Q: An exposed phenylalanine sits among lysines and an arginine on the target, the C2 Aida-type domain of human Axin interactor, dorsalization-associated protein.

The target's sequence is: LPRLPSEPGMTLLTIRIEKIGLKDAGQCIDPYITVSVKDLNGIDLTPVQDTPVASRKEDTYVHFNVDIELQKHVEKLTKGAAIFFEFKHYKPKKRFTSTKCFAFMEMDEIKPGPIVIELYKKPTDFKRKKLQLLTKKPLYLHLHQTLH

The starting design, a 70-residue minibinder, is: NGEEEEEEEEQDFREYKEQVFPKVEAIVATSGDADLRALAREVLANAGEEKSFMAADDKYAALYARLQRQ

Here is the predicted structure of the unmutated complex.
């Protein structure tokens, strides 16, 4: 989605999704990331956005290098809100798109520069109560944040 | 391992239902094809009792083809 208009005293966030580290990344078919902004109760605060399907895959990385524009000024996010990233891929034998893992970034992690975020096993827990790490290996979601 | 694979399969089926069953419900409500509505009702009637991926069963081929157009 396009960047919102600037407002005095308000902050806009651009998140570049650089890459995601996965044990068998090269085996993922039509991989993409669904980005959502949820309040503490798991209700959407902004329209859900999907990345394009990634075309560059390696053994342990899927490279996206796409920008996601947050569809709400940072100051207007409610307490306990978080930005969620769900990695999805197509399972041809089952003929549907499945979530492989998810990550999230809470409001206190919004700051300019690079950040890496841990990956959790599905199902996506928007309330963040029953989190299970996907792996103990150093495989993360790599983001770069820009504030405007 | 088989326990982790069974857990993933159960979660995959839940995601499948979330993606597909609202479309199946819309077919029950709006389709002019009585045979298609009957298939759709059968899928919904069995939804809570069995782990199934409708696309893998030839019985539902016409319903699957309709869902692909949505």
């Amino acid at each position: 989605l396009p960047r919102l208009p600037s407002e005095p005293g308000m902050t806009l966030l651009t998140i570049r999704i650089e890459k995601i580290g996965l044990k068998d990344a090269g085996q993922c078919i039509d991989p993409y990331i669904t980005v959502s902004v949820k309040d503490l109760n798991g209700i959407d605060l902004t329209p859900v956005q999907d990345t394009p399907v990634a075309s560059r895959k390696e053994d342990t990385y899927v490279h996206f290098n796409v920008d996601i524009e947050l569809q709400k000024h940072v100051e207007k996010l409610t307490k306990g809100a978080a930005i969620f990233f769900e990695f999805k891929h197509y399972k041809p034998k089952k003929r549907f798109t499945s979530t492989k893992c998810f990550a999230f970034m809470e409001m206190d992690e919004i700051k300019p520069g690079p950040i890496v975020i841990e990956l959790y096993k599905k199902p996506t827990d928007f309330k963040r109560k029953k989190l299970q790490l996907l792996t103990k290996k150093p495989l993360y979601l790599h983001l770069h944040q820009t504030l405007h | 391992n088989g326990e982790e694979e069974e857990e993933e399969e159960e979660q995959d089926f839940r995601e499948y239902k979330e993606q597909v069953f609202p479309k199946v419900e819309a077919i029950v409500a709006t389709s002019g094809d009585a045979d298609l509505r009957a298939l759709a009702r059968e899928v919904l009637a069995n939804a809570g009792e069995e782990k199934s991926f409708m696309a893998a069963d030839d019985k539902y081929a016409a319903l699957y083809a309709r869902l692909q157009r949505q």

How are its variants judged?

A: Each is compared with the running best, initially the starting design, which has no reliably predicted placement on the target. All structures and binding effects here are computed, not measured.

Q: If Tyr16Met + Ala34Arg goes into the binder, is the complex more or less stable?

A: Slightly less stable, by prediction. The changes lie in helices 1 and 2. Neither design docks convincingly, so contacts cannot explain the difference, and the starting design stays.

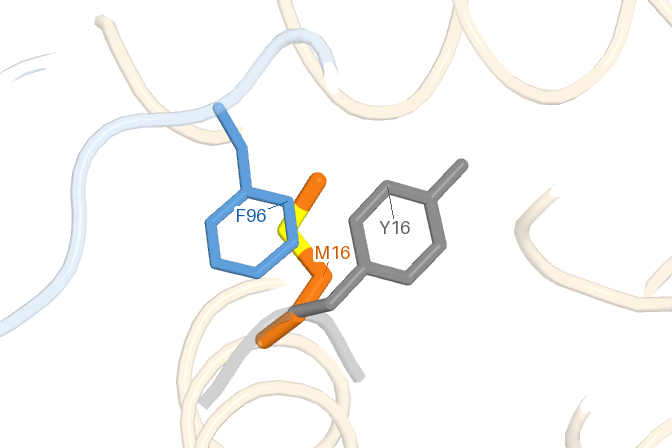
Tyr16Met near target Phe96, with the old side chain gray, the new one orange and the target's residues blue. Only one of the repeated predictions is pictured each time, with dashes for its possible hydrogen bonds; some don't hold up in repeat predictions, and the text doesn't count them.

Q: How does Ala61Asp + Tyr64Leu look for binding?

A: Promising: predicted binding improves, and both changes carry forward. The binder now finds a definite position, with helix 3 beside target Arg95. Leu64 rests against that arginine and Asp61 grazes it. An acid plausibly suits this positive neighborhood, though neither change is tested alone.

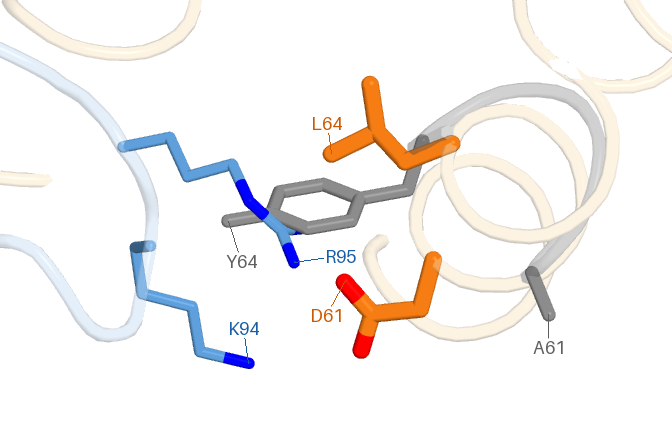
Tyr64Leu and Ala61Asp beside target Lys94 and Arg95, with the old binder overlaid on the new pose.

Q: Does Tyr16Trp + Asp57Met + Asp61Ala gain or lose affinity relative to the running best?

A: It loses predicted affinity. Trp16 still meets target Phe96, but Met57 lacks the aspartate's salt bridge to target Lys94, and Ala61 makes no lasting contact. Removing two acids from helix 3 may be the cost, although helix 1 also exchanges several contacts.

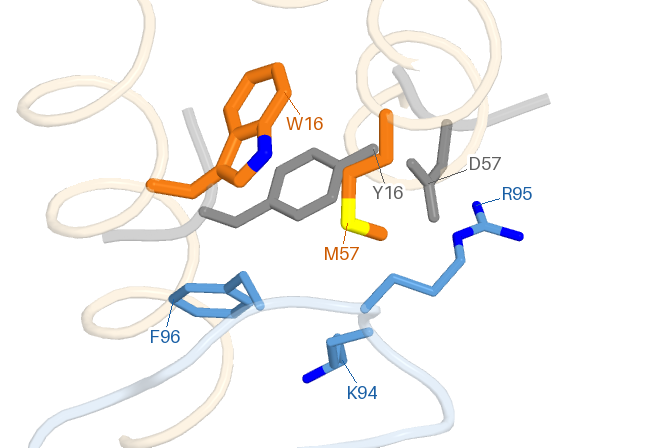
Tyr16Trp and Asp57Met with target Lys94, Arg95 and Phe96.

Q: Would Gln19Met + Leu64Tyr make the complex more or less stable?

A: Far less stable in the model, with no dependable docking. Gln19, in helix 1, lies against target Thr97 and hydrogen-bonds to its backbone. Methionine has no amide for that bond, a possible cause, though the change facing target Arg95 is not separated from it.

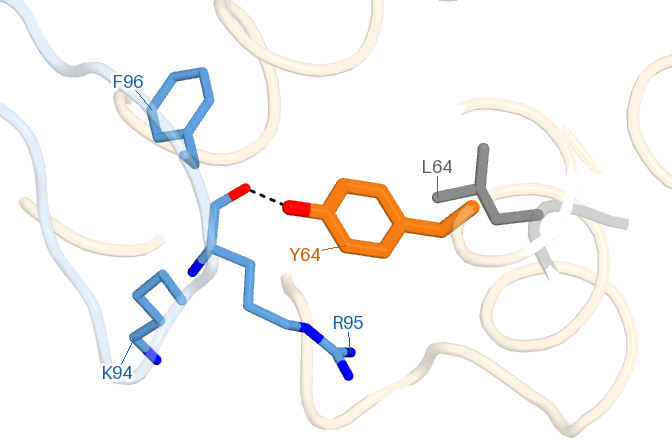
Leu64Tyr near target Lys94, Arg95 and Phe96, with the old binder overlaid on the new pose.

Q: What is the outlook for Tyr16Phe + Asp57Asn + Ala65Asp?

A: Computed binding improves, making this the running best. Phe16 keeps a ring against target Phe96. Asn57 trades the salt bridge with target Lys94 for a hydrogen bond to its backbone, while Asp65 has no stable partner. Binder Glu8 also settles against target Lys122. The credit belongs to the set.

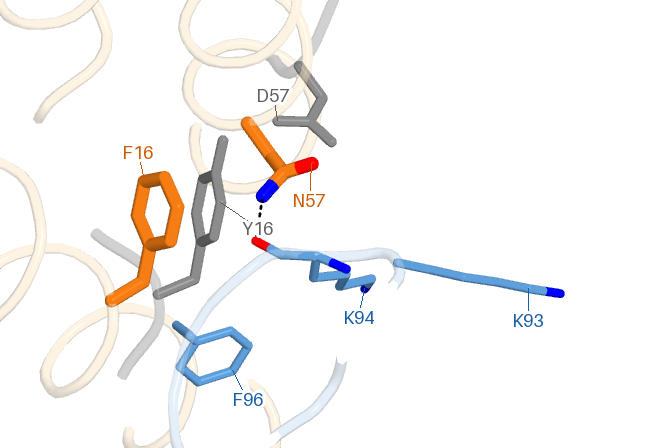
Tyr16Phe and Asp57Asn with target Lys93, Lys94 and Phe96.

Q: Is affinity gained or lost with Glu4Asp + Leu64Tyr?

A: Gained, the prediction says, and both changes are kept. The shorter Asp4, in helix 1, only brushes target Gln132, where glutamate packs, and Tyr64 lies against target Arg95 as leucine does. These contacts leave the gain unexplained, but tyrosine's acceptability here casts suspicion on Gln19Met in the earlier loss.

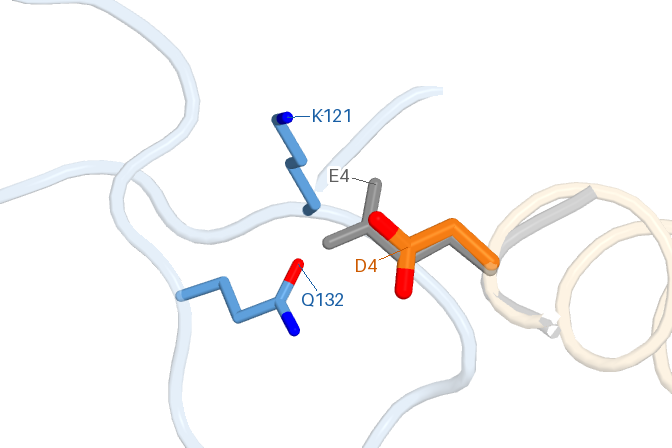
Glu4Asp near target Lys121 and Gln132.

Q: With Phe16Met + Glu49Asp + Asp65Ala, is the complex more or less stable?

A: Less stable, as modelled. Met16 touches target Lys94 and Phe96, but the binder shifts and its Gln11 loses a hydrogen bond to target Thr99. Ala65 also gives up the salt bridge that Asp65 now makes with target Arg95. Loop position 49 stays out of contact.

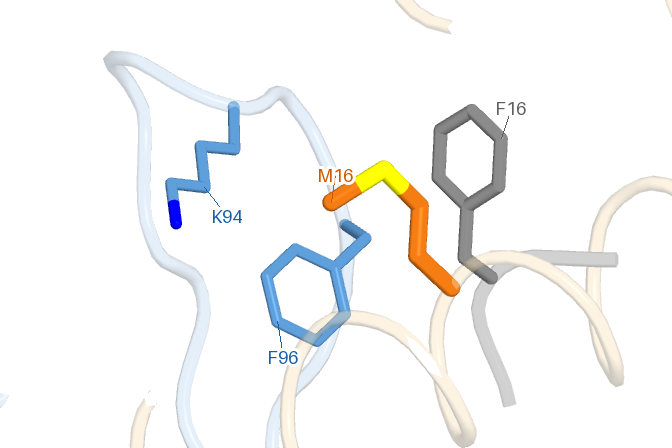
Phe16Met beside target Lys94 and Phe96.

Q: How does binding look with Glu8Val + Asp12Glu + Asp61Ala?

A: Poor; predicted binding deteriorates. In helix 1, Val8 still meets target Lys122. Glu12 adds a salt bridge to target Lys94 but surrenders the aspartate's contacts with target Phe96 and Ser98. Ala61 loses a salt bridge to target Arg95, so either helix could be responsible.

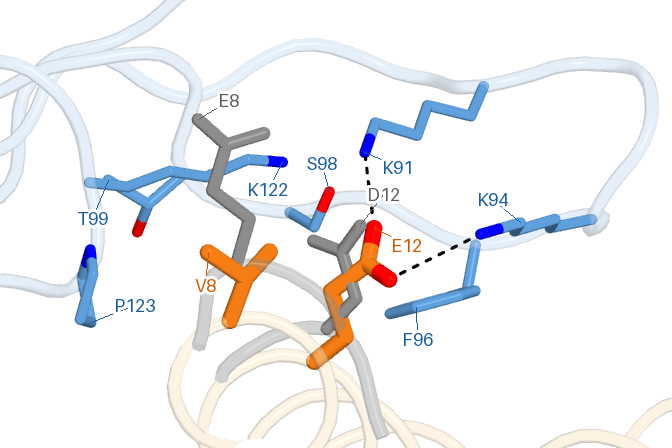
Asp12Glu and Glu8Val among target Lys91, Lys94, Phe96 and Lys122.

Q: Does Glu8Val + Asp12Glu alone gain or lose affinity?

A: It loses computed affinity, even with Asp61 intact. Glu12 again bridges three target lysines while leaving Phe96 and Ser98, and Val8 sits against target Lys122 and Pro123. Apparently an extra salt bridge need not offset lost packing, a lost hydrogen bond and one less acid.

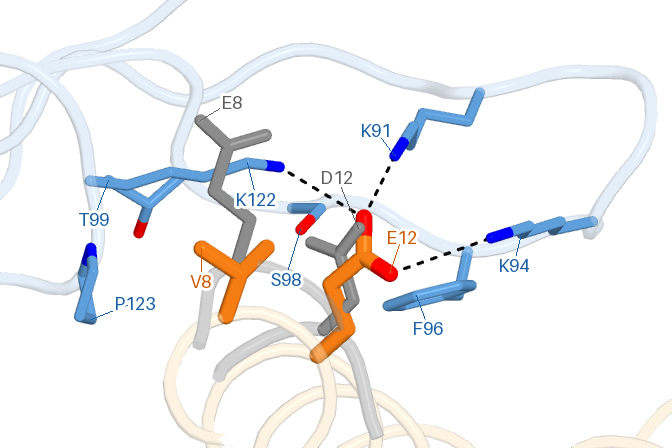
Asp12Glu and Glu8Val with target Phe96, Ser98, Lys122 and Pro123.

Q: If Glu7Trp + Glu15Tyr + Phe16Trp goes in, what happens to the complex's stability?

A: It is predicted to fall sharply, and the binder's placement becomes uncertain. In the running best, Glu7 pairs with target Lys130 and Glu15 hydrogen-bonds to target Thr99. Three bulkier side chains on helix 1 probably sacrifice those links and may crowd the surface around target Phe96.

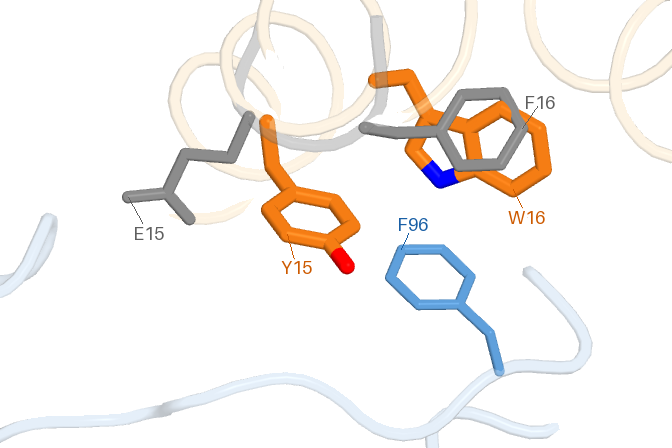
Glu15Tyr and Phe16Trp near target Phe96, with the old binder overlaid on the new pose.

Q: How does Phe16Met + Tyr64Leu look?

A: Very poor; modelled binding deteriorates greatly. Leu64 retains contact with target Arg95, and Met16 reaches target Lys94 and Phe96. Yet the binder again moves, breaking Gln11's bond to target Thr99. Both Phe16Met variants shift, suggesting that the rigid ring helps seat helix 1.

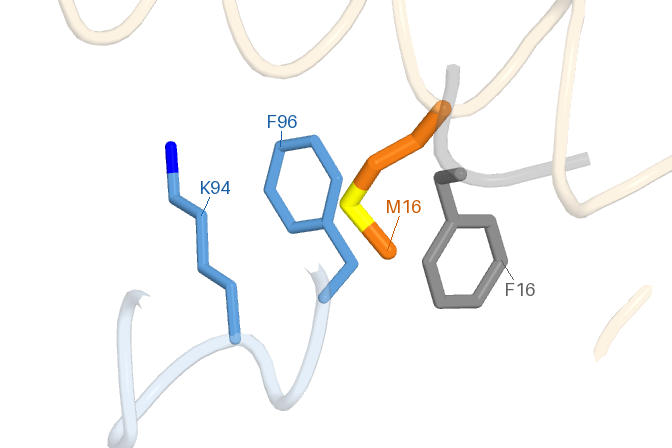
Phe16Met with target Lys94 and Phe96.

Q: Does affinity rise or fall with Glu8Val + Asp12Glu + Asp33Ser?

A: It is expected to fall. Loop position 33 has no target partner before or after. Val8 lies against target Lys122 and Pro123, while Glu12 keeps the two existing salt bridges but leaves target Phe96 and Ser98. Gln11's bond to target Thr99 also disappears.

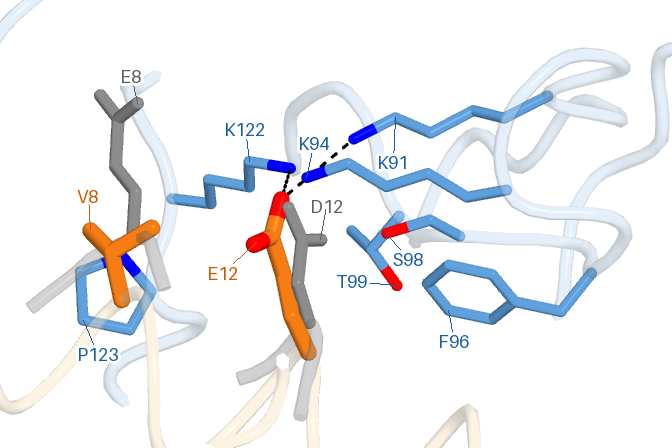
Asp12Glu and Glu8Val near target Lys91, Phe96, Thr99 and Lys122.

Q: Would the complex be more or less stable with Asp12Glu + Asp61Val + Tyr64Asp?

A: More stable, by prediction, and this becomes the running best. Asp64 takes over the salt bridge to target Arg95, while Val61 nestles against target Lys94 and Arg95, whose long carbon stems can accommodate a nonpolar neighbor. Glu12 bridges target Lys91 and Lys94 and this time stays against Phe96, so its value seems to depend on the accompanying residues.

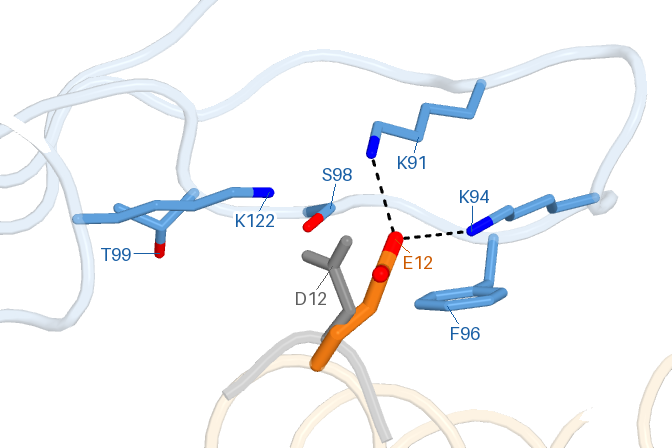
Asp12Glu among target Lys91, Lys94, Phe96 and Ser98.

Q: How does Glu6Ala + Ile27Val look for binding?

A: Unremarkable, with predicted binding about unchanged. Neither helix 1 position engages the target steadily, before or after, and the running best stays.

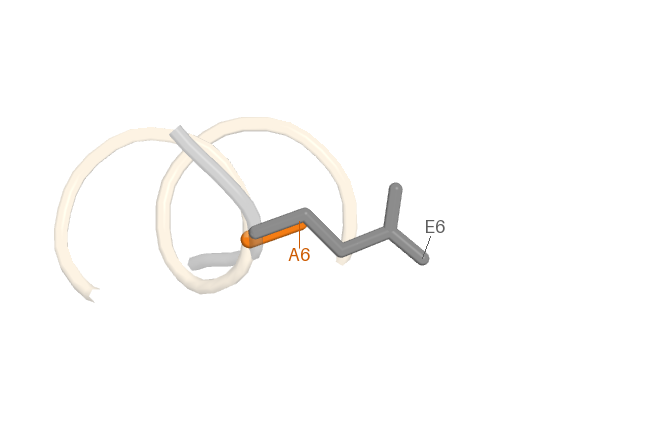
Glu6Ala, with no target residue near enough to draw.

Q: Does Glu8Tyr + Glu12Gln + Glu15Leu gain or lose affinity?

A: It loses a great deal in the model, and no trustworthy docking remains. Three acids vanish opposite a lysine-rich surface. Gln12 cannot form salt bridges, and Leu15 cannot reproduce the hydrogen bonds to target Ser98 and Thr99, which together probably explains the loss.

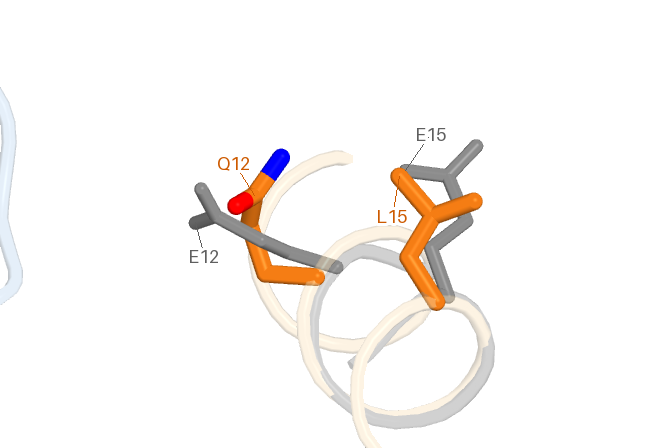
Glu15Leu and Glu12Gln, with the old binder overlaid on the new pose and no target residue near enough to draw.

Q: Does Glu7Trp + Glu8Tyr + Glu12Gln leave the complex more or less stable?

A: Less stable, as computed. Tyr8 adds a hydrogen bond to the backbone of target Lys122, but Trp7 merely skims the surface and loses the salt bridge to target Lys130. Gln12 replaces two salt bridges with a hydrogen bond to target Lys91. This variant retains Glu15 and still docks, hinting at that residue's importance.

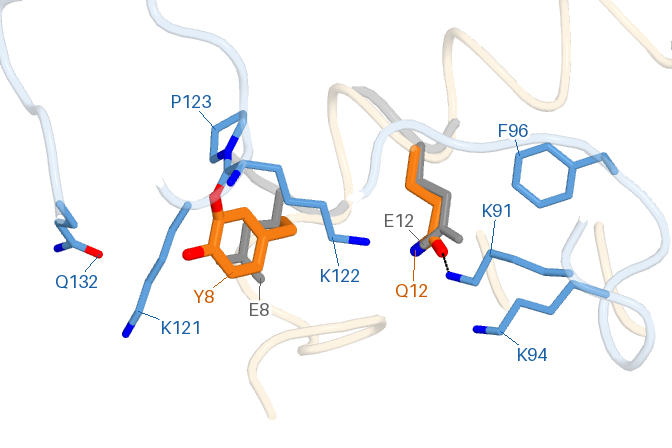
Glu12Gln and Glu8Tyr with target Lys91, Phe96, Lys122 and Pro123.

Q: What is the binding outlook for Gln11Ala + Val43Leu + Asp65Ala?

A: Very poor; predicted binding drops steeply and the binder has no clear position. Alanine cannot make Gln11's hydrogen bonds to target Glu86, Thr99 and Thr124, or Asp65's salt bridge to target Arg95. Those seem likelier causes than Val43Leu, at a helix 2 position outside the interface.

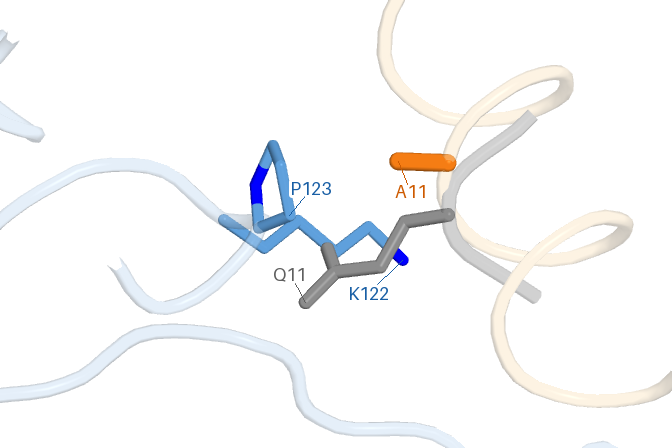
Gln11Ala near target Lys122 and Pro123, with the old binder overlaid on the new pose.

Q: Is affinity gained or lost with Gln11Lys + Phe53Glu + Asn57Tyr?

A: Lost, by a wide predicted margin. The binder shifts, and Lys11 bonds to the backbone of target Lys122 in place of glutamine's network. In helix 3, Glu53 loses phenylalanine's contact with target Phe96, while Tyr57 touches target Lys94 without the backbone bond. Any of these could contribute.

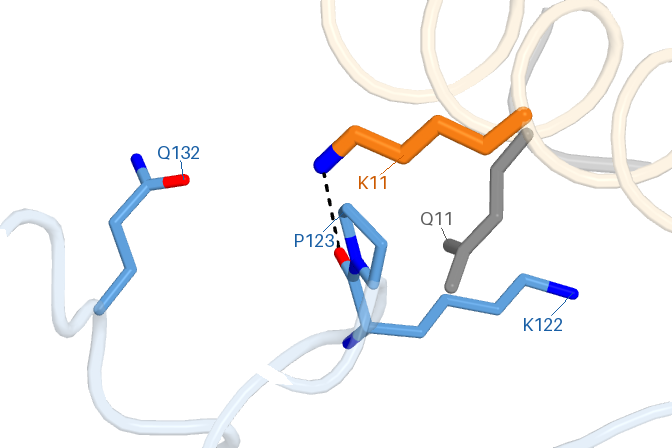
Gln11Lys beside target Lys122, Pro123 and Gln132.

Q: With Glu7Phe + Gln19His + Asp65Glu, is the complex more or less stable?

A: Much less stable, by prediction. Glu65 preserves the salt bridge to target Arg95, but Phe7 loses hold of target Pro123 and Lys130. His19 only grazes target Tyr32 and Thr97, without glutamine's backbone bond. The helix 1 changes are therefore the likelier causes.

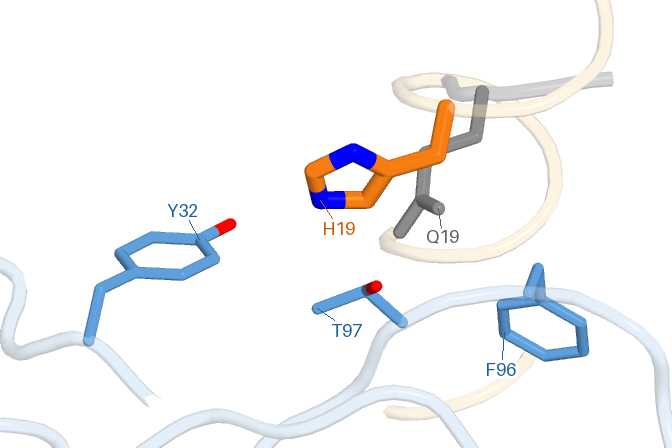
Gln19His near target Tyr32, Phe96 and Thr97.

Q: Which design is best overall?

A: The one carrying Glu4Asp + Asp12Glu + Tyr16Phe + Asp57Asn + Ala61Val + Tyr64Asp + Ala65Asp relative to the start. Its predicted binding is far better, and its interface is modelled with confidence.

Its sequence is: NGEDEEEEEEQEFREFKEQVFPKVEAIVATSGDADLRALAREVLANAGEEKSFMAANDKYVALDDRLQRQ

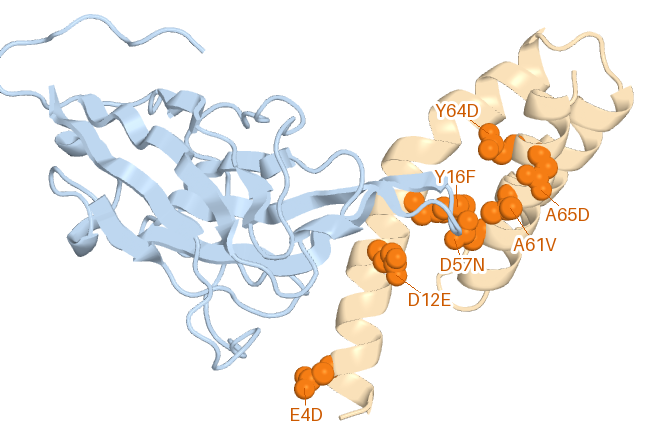
The final complex, with the target pale blue, the binder pale orange and side chains that differ from the start as orange spheres.

Q: What does this target want from a binder?

A: The predictions favor two acidic helices surrounding target Phe96, with binder Phe16 and Phe53 against its ring. Because the changes come in groups, individual roles are inferences.

On helix 1, they favor acids at 7 and 12 for target Lys130, Lys91 and Lys94, and Glu8 beside target Lys122. Binder Gln11, Glu15 and Gln19 supply hydrogen bonds along the target strand from Thr97 to Thr99, and Asp4 supplies one to target Gln132.

On helix 3, they favor Asn57 for the backbone of target Lys94, with Tyr60 and Val61 packed against target Arg95 and acids at 64 and 65 matching its charge.

They disfavor combinations that put methionine at binder position 16, replace Gln11 or Gln19, or exchange helix 1's interface glutamates for aromatic or nonpolar side chains. Extra salt bridges do not ensure better predicted binding when packing and hydrogen bonds are lost along the way.